Mutations at an antibody interface with GreA

A lysine just beyond a tight proline-alanine-glycine turn was the most distinctive residue of this site on the bacterial transcription elongation factor GreA. The starting antibody Fv met its charge with two aspartates, its flank with a tyrosine and its backbone with an asparagine. All structures and binding effects described here came from prediction, and none was measured.

Target sequence: MDNHNDKIQFTPSGLEELKTELTELKDLKLPSAIERVARARDFGDLSENAEYHAAKEELSFIEGRLEELEDIIAKAQVVGSPSHGSIDIGCKVTIDLNGSEHTYEIVGDWEADPLKKKISHTSPLGQALLGKKKGESVEFEAPAGKVVYKIKKIH

Starting Fv: VH: QVQLVQSGAEVKKPGASVKVSCKASGYTFTNYNMHWVRQAPGQGLEWMGYIYPGDGDKKYAQNFQDRVTMTRDTSISTAYMELSRLRSDDTAVYYCARLKNEDPYFEGFEYWGQGTTVTVSS VL: DIVMSQSPSSLSASVGDRVTITCKSSQSLTEKGFGYGFLAWYQQKPGKSPKLLIYWADILESGVPDRFSGSGSGTDFTLTISSLQPEDFATYYCQQLLSELTFGQGTKLEIK

Here is the predicted structure of the unmutated complex.
């Protein structure tokens, strides 16, 4: 087991977003949820108290998310922007796929969102793009057929 | 606008071959895989394989490996599927189909030919 | 080969009903780092070519009404029609796109 490779890779902006969420949970949402539970306790019959149940569910969700974020941030490794004209994590890349241009950002696993054109560096497309330079044509055999694209621009 | 127009219905005897054509328009034919899918009467859809018209690379479904040949003529943007040693259970509607392909990861078949009915009977 | 199993094989429902159709694969259709299942849903009416409804398990194809939705991951997937309309009576197929592009056997949806 390679423990020094257990880090979770992030872009600088991706990690900052998580830290901002953590701060909001710690400083705003958690205290508010704790207070909401305390106020709901004043309603008498707790077994039928819908607000108490809702408040407890919210608190539990916030506590779970907070623990998750703390673990992720503790394992985080920030990767820098490329400075050399080859594709690496943190790049924005425009490709020509079948006559259409697509722009993707290469990100860490936690930041991946293909609908927002953020693809993980560990995904098949991410792996195929890593290390490529402007002007290269890339061909690979996907399960449903051959995929051919050209690197148009690295931002 | 993408269109896939197939050749007309065929009636064949067992042991013969059939060659179905699929003429593509509205896109760059050589840049997209062309798939073939068949459907026997009252049955589901069965994938047969694909050809990449840019270089002629192809992959056939295991069940058809011995009997199917997929080709293309890039000068007329037309793909072909030929099925040999026909049996009565090859009676089906045969479709050409192209994936949506707005992303390098394949989404699904958005474009279908109108289908070609092949009847194999004595 | 990845085997796709749909259930039910047929279904009768009334206009306005909520309908669910399930599809199970013999192997996971979700790839690490991509976040979607390689699964599509199709609608087919008699004598017509199939029509793509949903791709990547839960992305609605352009022009498809929002009463259609997909869900699921791994090996278990569901197509839902939230309020059945007269034009929705058809046969529905799931399809995996991870290997050899196999289809489910179909679910025929009929009007009560």
């Amino acid at each position: 087991m390679d423990n020094h490779n257990d880090k979770i890779q992030f872009t600088p902006s991706g990690l900052e977003e998580l830290k901002t969420e953590l701060t909001e949970l710690k400083d705003l949402k958690l205290p508010s949820a704790i207070e909401r539970v305390a106020r709901a306790r004043d309603f008498g019959d707790l077994s039928e108290n819908a607000e108490y149940h809702a408040a407890k569910e919210e608190l539990s969700f916030i506590e779970g998310r907070l623990e998750e974020l703390e673990d992720i941030i503790a394992k985080a490794q920030v990767v820098g922007s490329p400075s050399h004209g080859s594709i690496d994590i943190g790049c924005k890349v425009t490709i020509d796929l079948n006559g259409s241009e697509h722009t993707y950002e290469i990100v860490g696993d936690w930041e991946a969102d293909p609908l927002k054109k953020k693809i993980s560096h560990t995904s098949p497309l991410g792996q195929a793009l890593l290390g490529k330079k402007k002007g290269e044509s890339v061909e690979f055999e996907a399960p449903a057929g051959k995929v051919v694209y050209k690197i148009k621009k690295i931002h | 606008q993408v269109q896939l127009v197939q050749s007309g219905a065929e009636v064949k005897k067992p042991g013969a071959s059939v060659k179905v054509s699929c003429k593509a328009s509205g896109y760059t034919f050589t840049n997209y895989n062309m798939h073939w899918v068949r459907q026997a009467p009252g049955q589901g859809l069965e994938w047969m394989g694909y050809i990449y018209p840019g270089d002629g690379d192809k992959k056939y479904a295991q069940n058809f490996q011995d009997r199917v040949t997929m080709t293309r003529d890039t000068s007329i943007s037309t793909a072909y599927m030929e099925l040999s040693r026909l049996r009565s259970d090859d009676t089906a509607v045969y479709y050409c189909a192209r994936l949506k392909n707005e992303d390098p990861y394949f989404e699904g078949f958005e474009y279908w030919g109108q289908g070609t009915t092949v009847t194999v009977s004595s | 080969d990845i085997v796709m199993s749909q259930s039910p094989s047929s279904l009768s429902a009334s206009v306005g009903d909520r309908v669910t159709i399930t599809c199970k694969s013999s192997q996971s259709l979700t790839e690490k780092g991509f976040g979607y299942g390689f699964l599509a849903w199709y609608q087919q009416k008699p004598g017509k070519s199939p029509k793509l409804l949903i791709y990547w398990a839960d992305i609605l194809e352009s022009g498809v009404p929002d009463r259609f939705s997909g869900s699921g991951s791994g090996t278990d997937f569901t197509l839902t029609i939230s309020s059945l309309q007269p034009e929705d009576f058809a046969t529905y197929y799931c399809q995996q796109l991870l290997s050899e592009l196999t289809f489910g056997q179909g679910t025929k949806l009929e009007i009560k």

The prefixes H: and L: mark the heavy and light chains, each numbered sequentially, and unprefixed residues belong to GreA. Each variant was built on and compared with the template, the best design up to that point.

The first variant was H:F106R + L:L97D. H:Phe106, in CDR-H3, lay against Ala142, Ala144, Gly145 and Val147 around the turn, while L:Leu97 grazed Pro143 and Ala144. Predicted affinity fell sharply, and no reliable pose emerged. This nonpolar surface probably offered little to compensate buried charges.

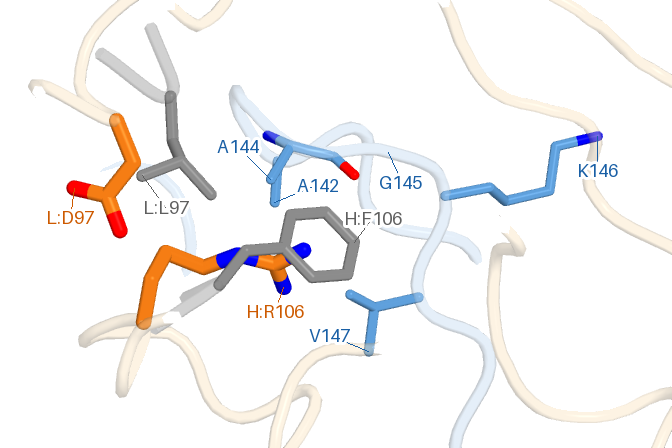
H:F106R + L:L97D beside Ala142, Ala144 and Val147, with old side chains gray, new ones orange and target residues blue. These views use one predicted model apiece and draw its polar contacts as dashes; some don't hold up in repeat predictions, and the text doesn't count them.

In H:N33Q + H:Y50D + L:F34I, the original asparagine touched Gly145 and hydrogen-bonded to the Lys146 backbone, the tyrosine covered Ala144 and Gly145, and the phenylalanine met Pro114. The predicted effect was strongly negative, leaving the binding geometry uncertain. A longer amide may have missed the backbone bond just as two aromatic contacts were removed.

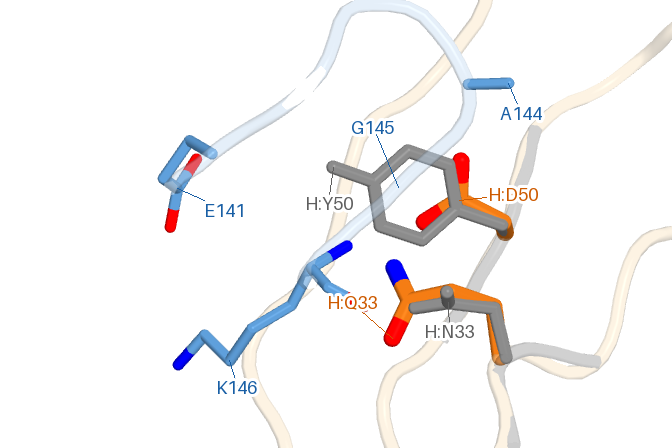
H:N33Q + H:Y50D, overlaid on the template's pose, near Glu141, Gly145 and Lys146.

H:N31D + H:F106S + L:Y36E replaced an asparagine against Asn98, the phenylalanine on the turn and a tyrosine against Pro114 and Leu115. Predicted affinity fell. The complex could not be modelled confidently, but exchanging two rings for polar groups plausibly cost hydrophobic packing.

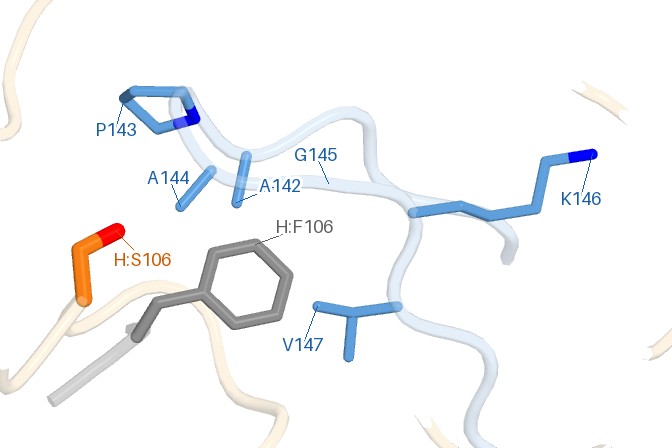
H:F106S beside the target segment from Ala142 to Val147.

H:Y52L + H:Y105D altered two tyrosines, the first resting on Lys146 and Val148, the second touching Leu125 and hydrogen-bonding to Ser123. A large fall in predicted affinity followed, with no dependable pose. Aspartate probably made a poor neighbour for Leu125, although either mutation could have been responsible.

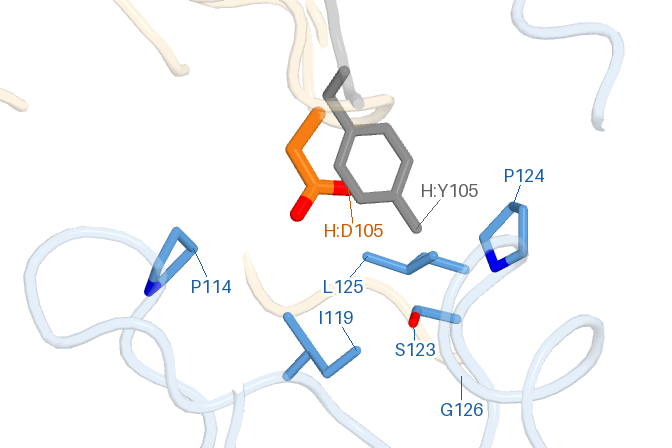
H:Y105D near Pro114, Ser123 and Leu125.

H:N33R + L:S99L + L:L101V changed the asparagine bonded to Lys146 and two CDR-L3 residues, which respectively brushed Pro143 and contacted Ala144. Predicted affinity dropped steeply. The new contacts could not be assigned, but arginine may have been too long for a position so close to the target's backbone.

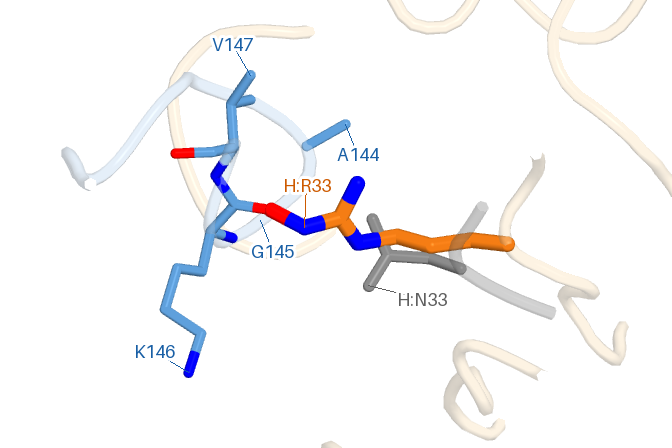
H:N33R beside Ala144, Gly145 and Lys146.

The variant H:D55Q + H:Y105K + L:E31V replaced an aspartate paired with Lys146 but close to Glu139, the tyrosine on Ser123 and Leu125, and a glutamate skimming Pro124. Its predicted effect was severely negative, and its placement was unresolved. Charges of both signs at H:105 had now accompanied large losses, suggesting a need for an uncharged ring.

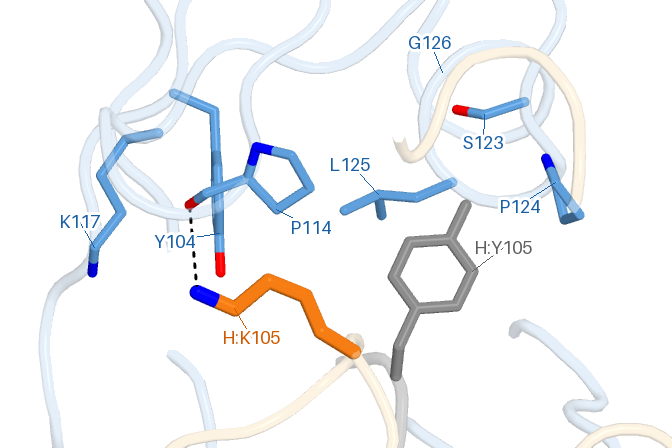
H:Y105K near Lys117, Ser123 and Leu125.

H:Y32T + H:N33E + H:F106I involved a tyrosine against Asn98, the backbone-bonding asparagine and the phenylalanine on the turn. Predicted affinity fell a long way, without a trustworthy pose. Glutamate's side chain cannot donate a hydrogen bond as asparagine's can, and isoleucine lacks a flat face, so either difference might have mattered.

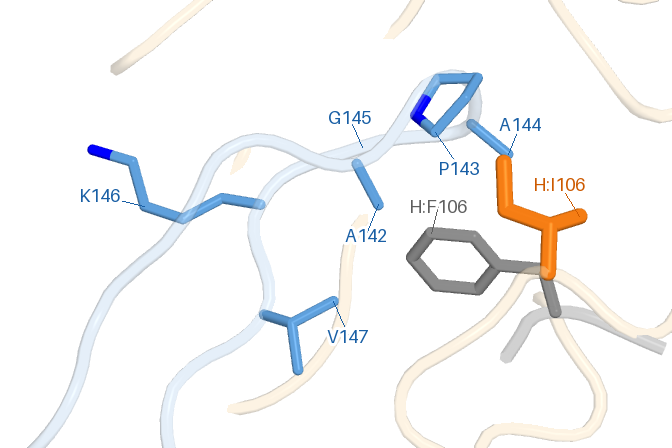
H:F106I, overlaid on the template's pose, near Ala142, Ala144 and Val147.

In H:P104L + L:K32R + L:G35P, the original proline contacted Leu97, Tyr104 and Leu125, the lysine just reached Asp109, and the glycine had no steady partner. Predicted affinity rose, and this variant became the template. H:Leu104 lay against Leu125, Phe140 and Val147, L:Arg32 formed a salt bridge with Asp109, and L:Pro35 met Ala112 and Pro114. Together these additions apparently outweighed losing the H:Glu102 backbone bond to His102 and the L:Ile59 contact with Leu115.

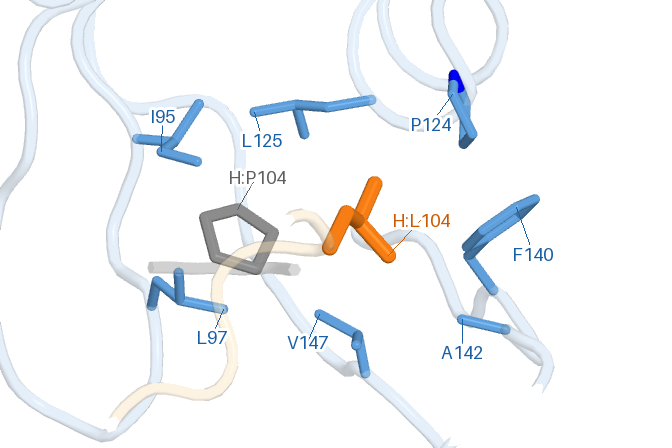
H:P104L among Leu97, Leu125, Phe140 and Val147.

H:N101Q + L:F38Y changed two residues with no persistent target contact. The predicted effect was positive, and both mutations were carried forward. H:Gln101 only grazed Val147 and L:Tyr38 still lacked a steady partner, so the contacts did not explain the gain.

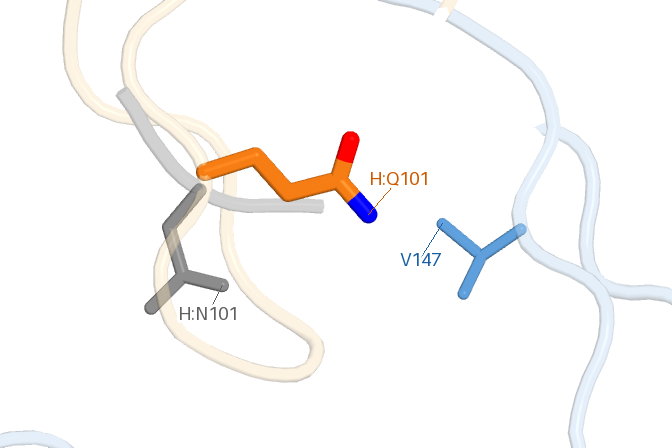
H:N101Q beside Val147.

H:Y50F + L:R32E + L:G33S came next. In the template, H:Tyr50 hydrogen-bonded to Glu141 and covered Ala144 and Gly145, L:Arg32 paired with Asp109, and L:Gly33 lightly touched Asp109, Ala112, Ser120 and Ser123. Predicted affinity was essentially unchanged, and the template was kept. H:Phe50 retained the Gly145 contact, L:Glu32 sat against the like-charged Asp109, and L:Ser33 met Ser123. Unless the serine compensated, neither the hydroxyl nor the salt bridge appeared to contribute much.

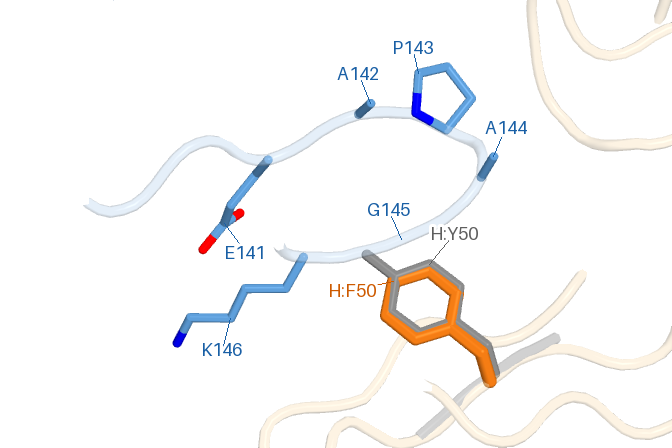
H:Y50F near Glu141, Ala144 and Gly145.

H:Y50N + H:D57Y + H:L104V replaced the same tyrosine, an aspartate paired with Lys146, and the leucine, which by now contacted Ile95, Leu97, Tyr104, Leu125 and Tyr149 and bonded to Tyr104 through its backbone. The predicted effect was negative. H:Val104 kept only Tyr104 and Leu125, H:Asn50 scarcely reached the turn, and H:Tyr105 traded its Leu125 contact for a bond to Ser123. H:Tyr57 bonded to Glu141 and leaned on Lys146, but such gains seemingly could not offset the lost packing.

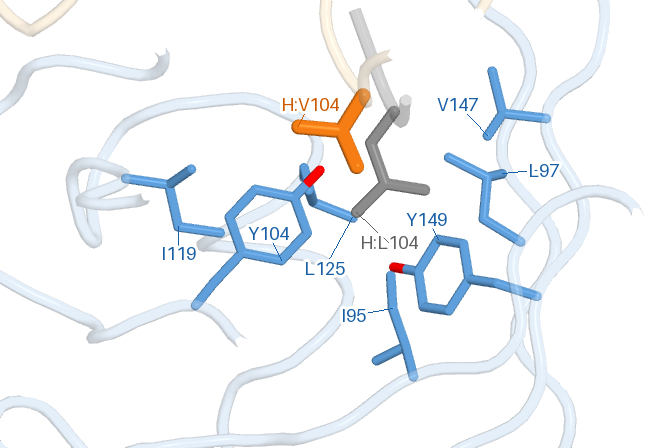
H:L104V among Ile95, Leu97, Tyr104, Leu125 and Tyr149.

In H:K59R + L:P35G + L:L98G, the original lysine and leucine both brushed Pro143, while the proline lay along Ala112, Asp113 and Pro114. Predicted affinity held about level, so the template stood. H:Arg59 and L:Gly98 stayed marginal, L:Gly35 made no steady contact, and L:Tyr36 lost a bond to Asp113, while L:Glu31 settled against Pro124. The proline's packing therefore seemed dispensable in this combination.

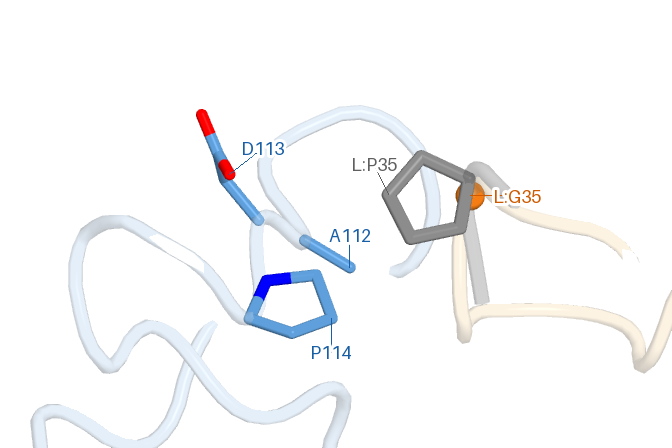
L:P35G beside Ala112, Asp113 and Pro114.

H:Y32F + H:Y52L exchanged one tyrosine that now only skimmed Asn98 and another that spanned Lys146 and Val148. Predicted affinity fell. H:Phe32 made fuller contact with Asn98, but H:Leu52 reached only Lys146, and L:Pro35 lost Asp113. Both variants containing H:Y52L had fared poorly, suggesting that the ring's reach to Val148 mattered.

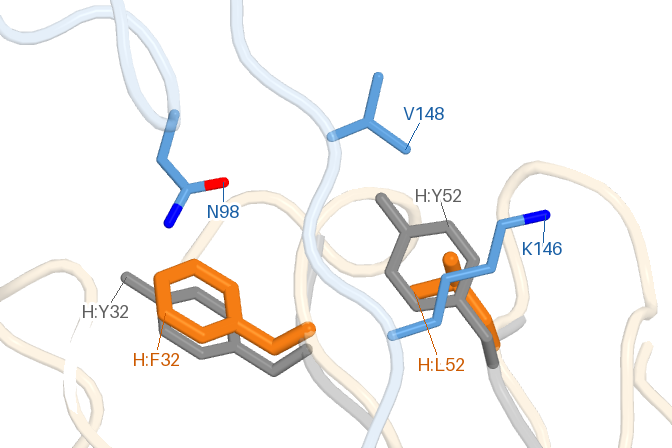
H:Y52L + H:Y32F with Asn98, Lys146 and Val148.

H:D55Y + H:D57E + H:F106G altered both salt-bridge partners of Lys146 and the phenylalanine on the turn. The predicted effect was heavily negative, and no pose could be trusted. Glycine probably left a cavity, consistent with the losses in every variant lacking H:Phe106, although that residue was never changed alone.

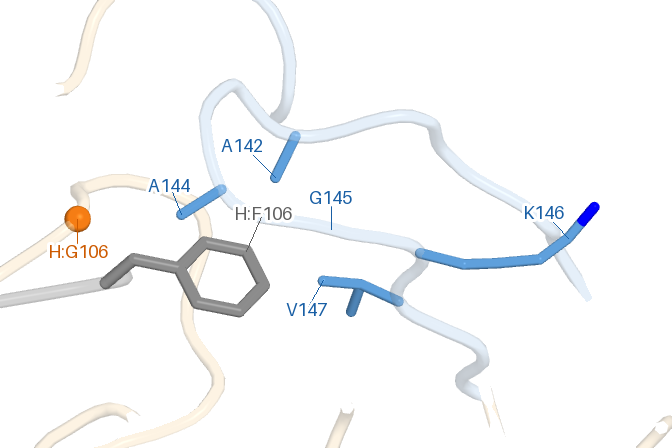
H:F106G beside Ala142, Ala144, Gly145 and Val147.

H:D57T + L:T30K + L:G37D replaced one aspartate paired with Lys146 and two CDR-L1 residues without steady contacts. Predicted affinity rose, and the mutations entered the template. H:Thr57 hydrogen-bonded to Lys146 and lay against it. The two new light-chain residues made no steady contact, but L:Glu31 gained Pro124 and L:Arg32 gained Thr122, while contacts with Asp113 and a salt bridge from H:Asp103 to Lys117 disappeared. Threonine may have suited a lysine flanked by glutamates, or CDR-L1 may have shifted favourably.

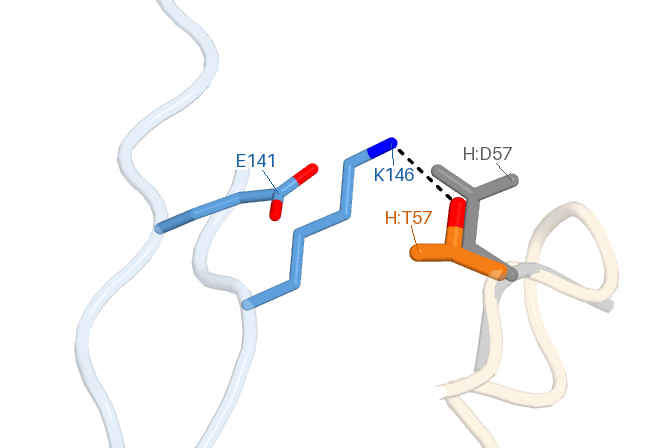
H:D57T beside Glu141 and Lys146.

This variant was the best overall, with predicted affinity far above the start. It carried H:D57T + H:N101Q + H:P104L + L:T30K + L:K32R + L:G35P + L:G37D + L:F38Y, and its interface was modelled with confidence.

Final Fv: VH: QVQLVQSGAEVKKPGASVKVSCKASGYTFTNYNMHWVRQAPGQGLEWMGYIYPGDGTKKYAQNFQDRVTMTRDTSISTAYMELSRLRSDDTAVYYCARLKQEDLYFEGFEYWGQGTTVTVSS VL: DIVMSQSPSSLSASVGDRVTITCKSSQSLKERGFPYDYLAWYQQKPGKSPKLLIYWADILESGVPDRFSGSGSGTDFTLTISSLQPEDFATYYCQQLLSELTFGQGTKLEIK

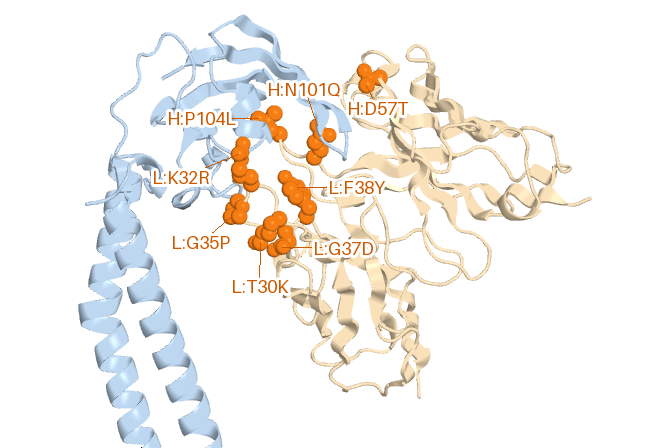
The final complex, with GreA pale blue, the Fv pale orange and side chains that differ from the start as orange spheres.

Because mutations always came in groups, preferences at single positions remained inferences. Around the turn, the predictions favoured phenylalanine at H:106, aromatic rings at H:50 and H:52, and a short amide at H:33 bonding to the Lys146 backbone, alongside the untested H:His35 bond to the Ala144 backbone. The Lys146 side chain was well served by aspartate at H:55 and threonine at H:57. Around Leu125, they favoured leucine over proline or valine at H:104, with tyrosine at H:105. The CDR-L1 edge was more permissive at L:32 and L:35. The changes to avoid, by these predictions, were charges at H:105 or H:106, longer side chains at H:33, and loss of the rings covering the turn and its adjoining strand.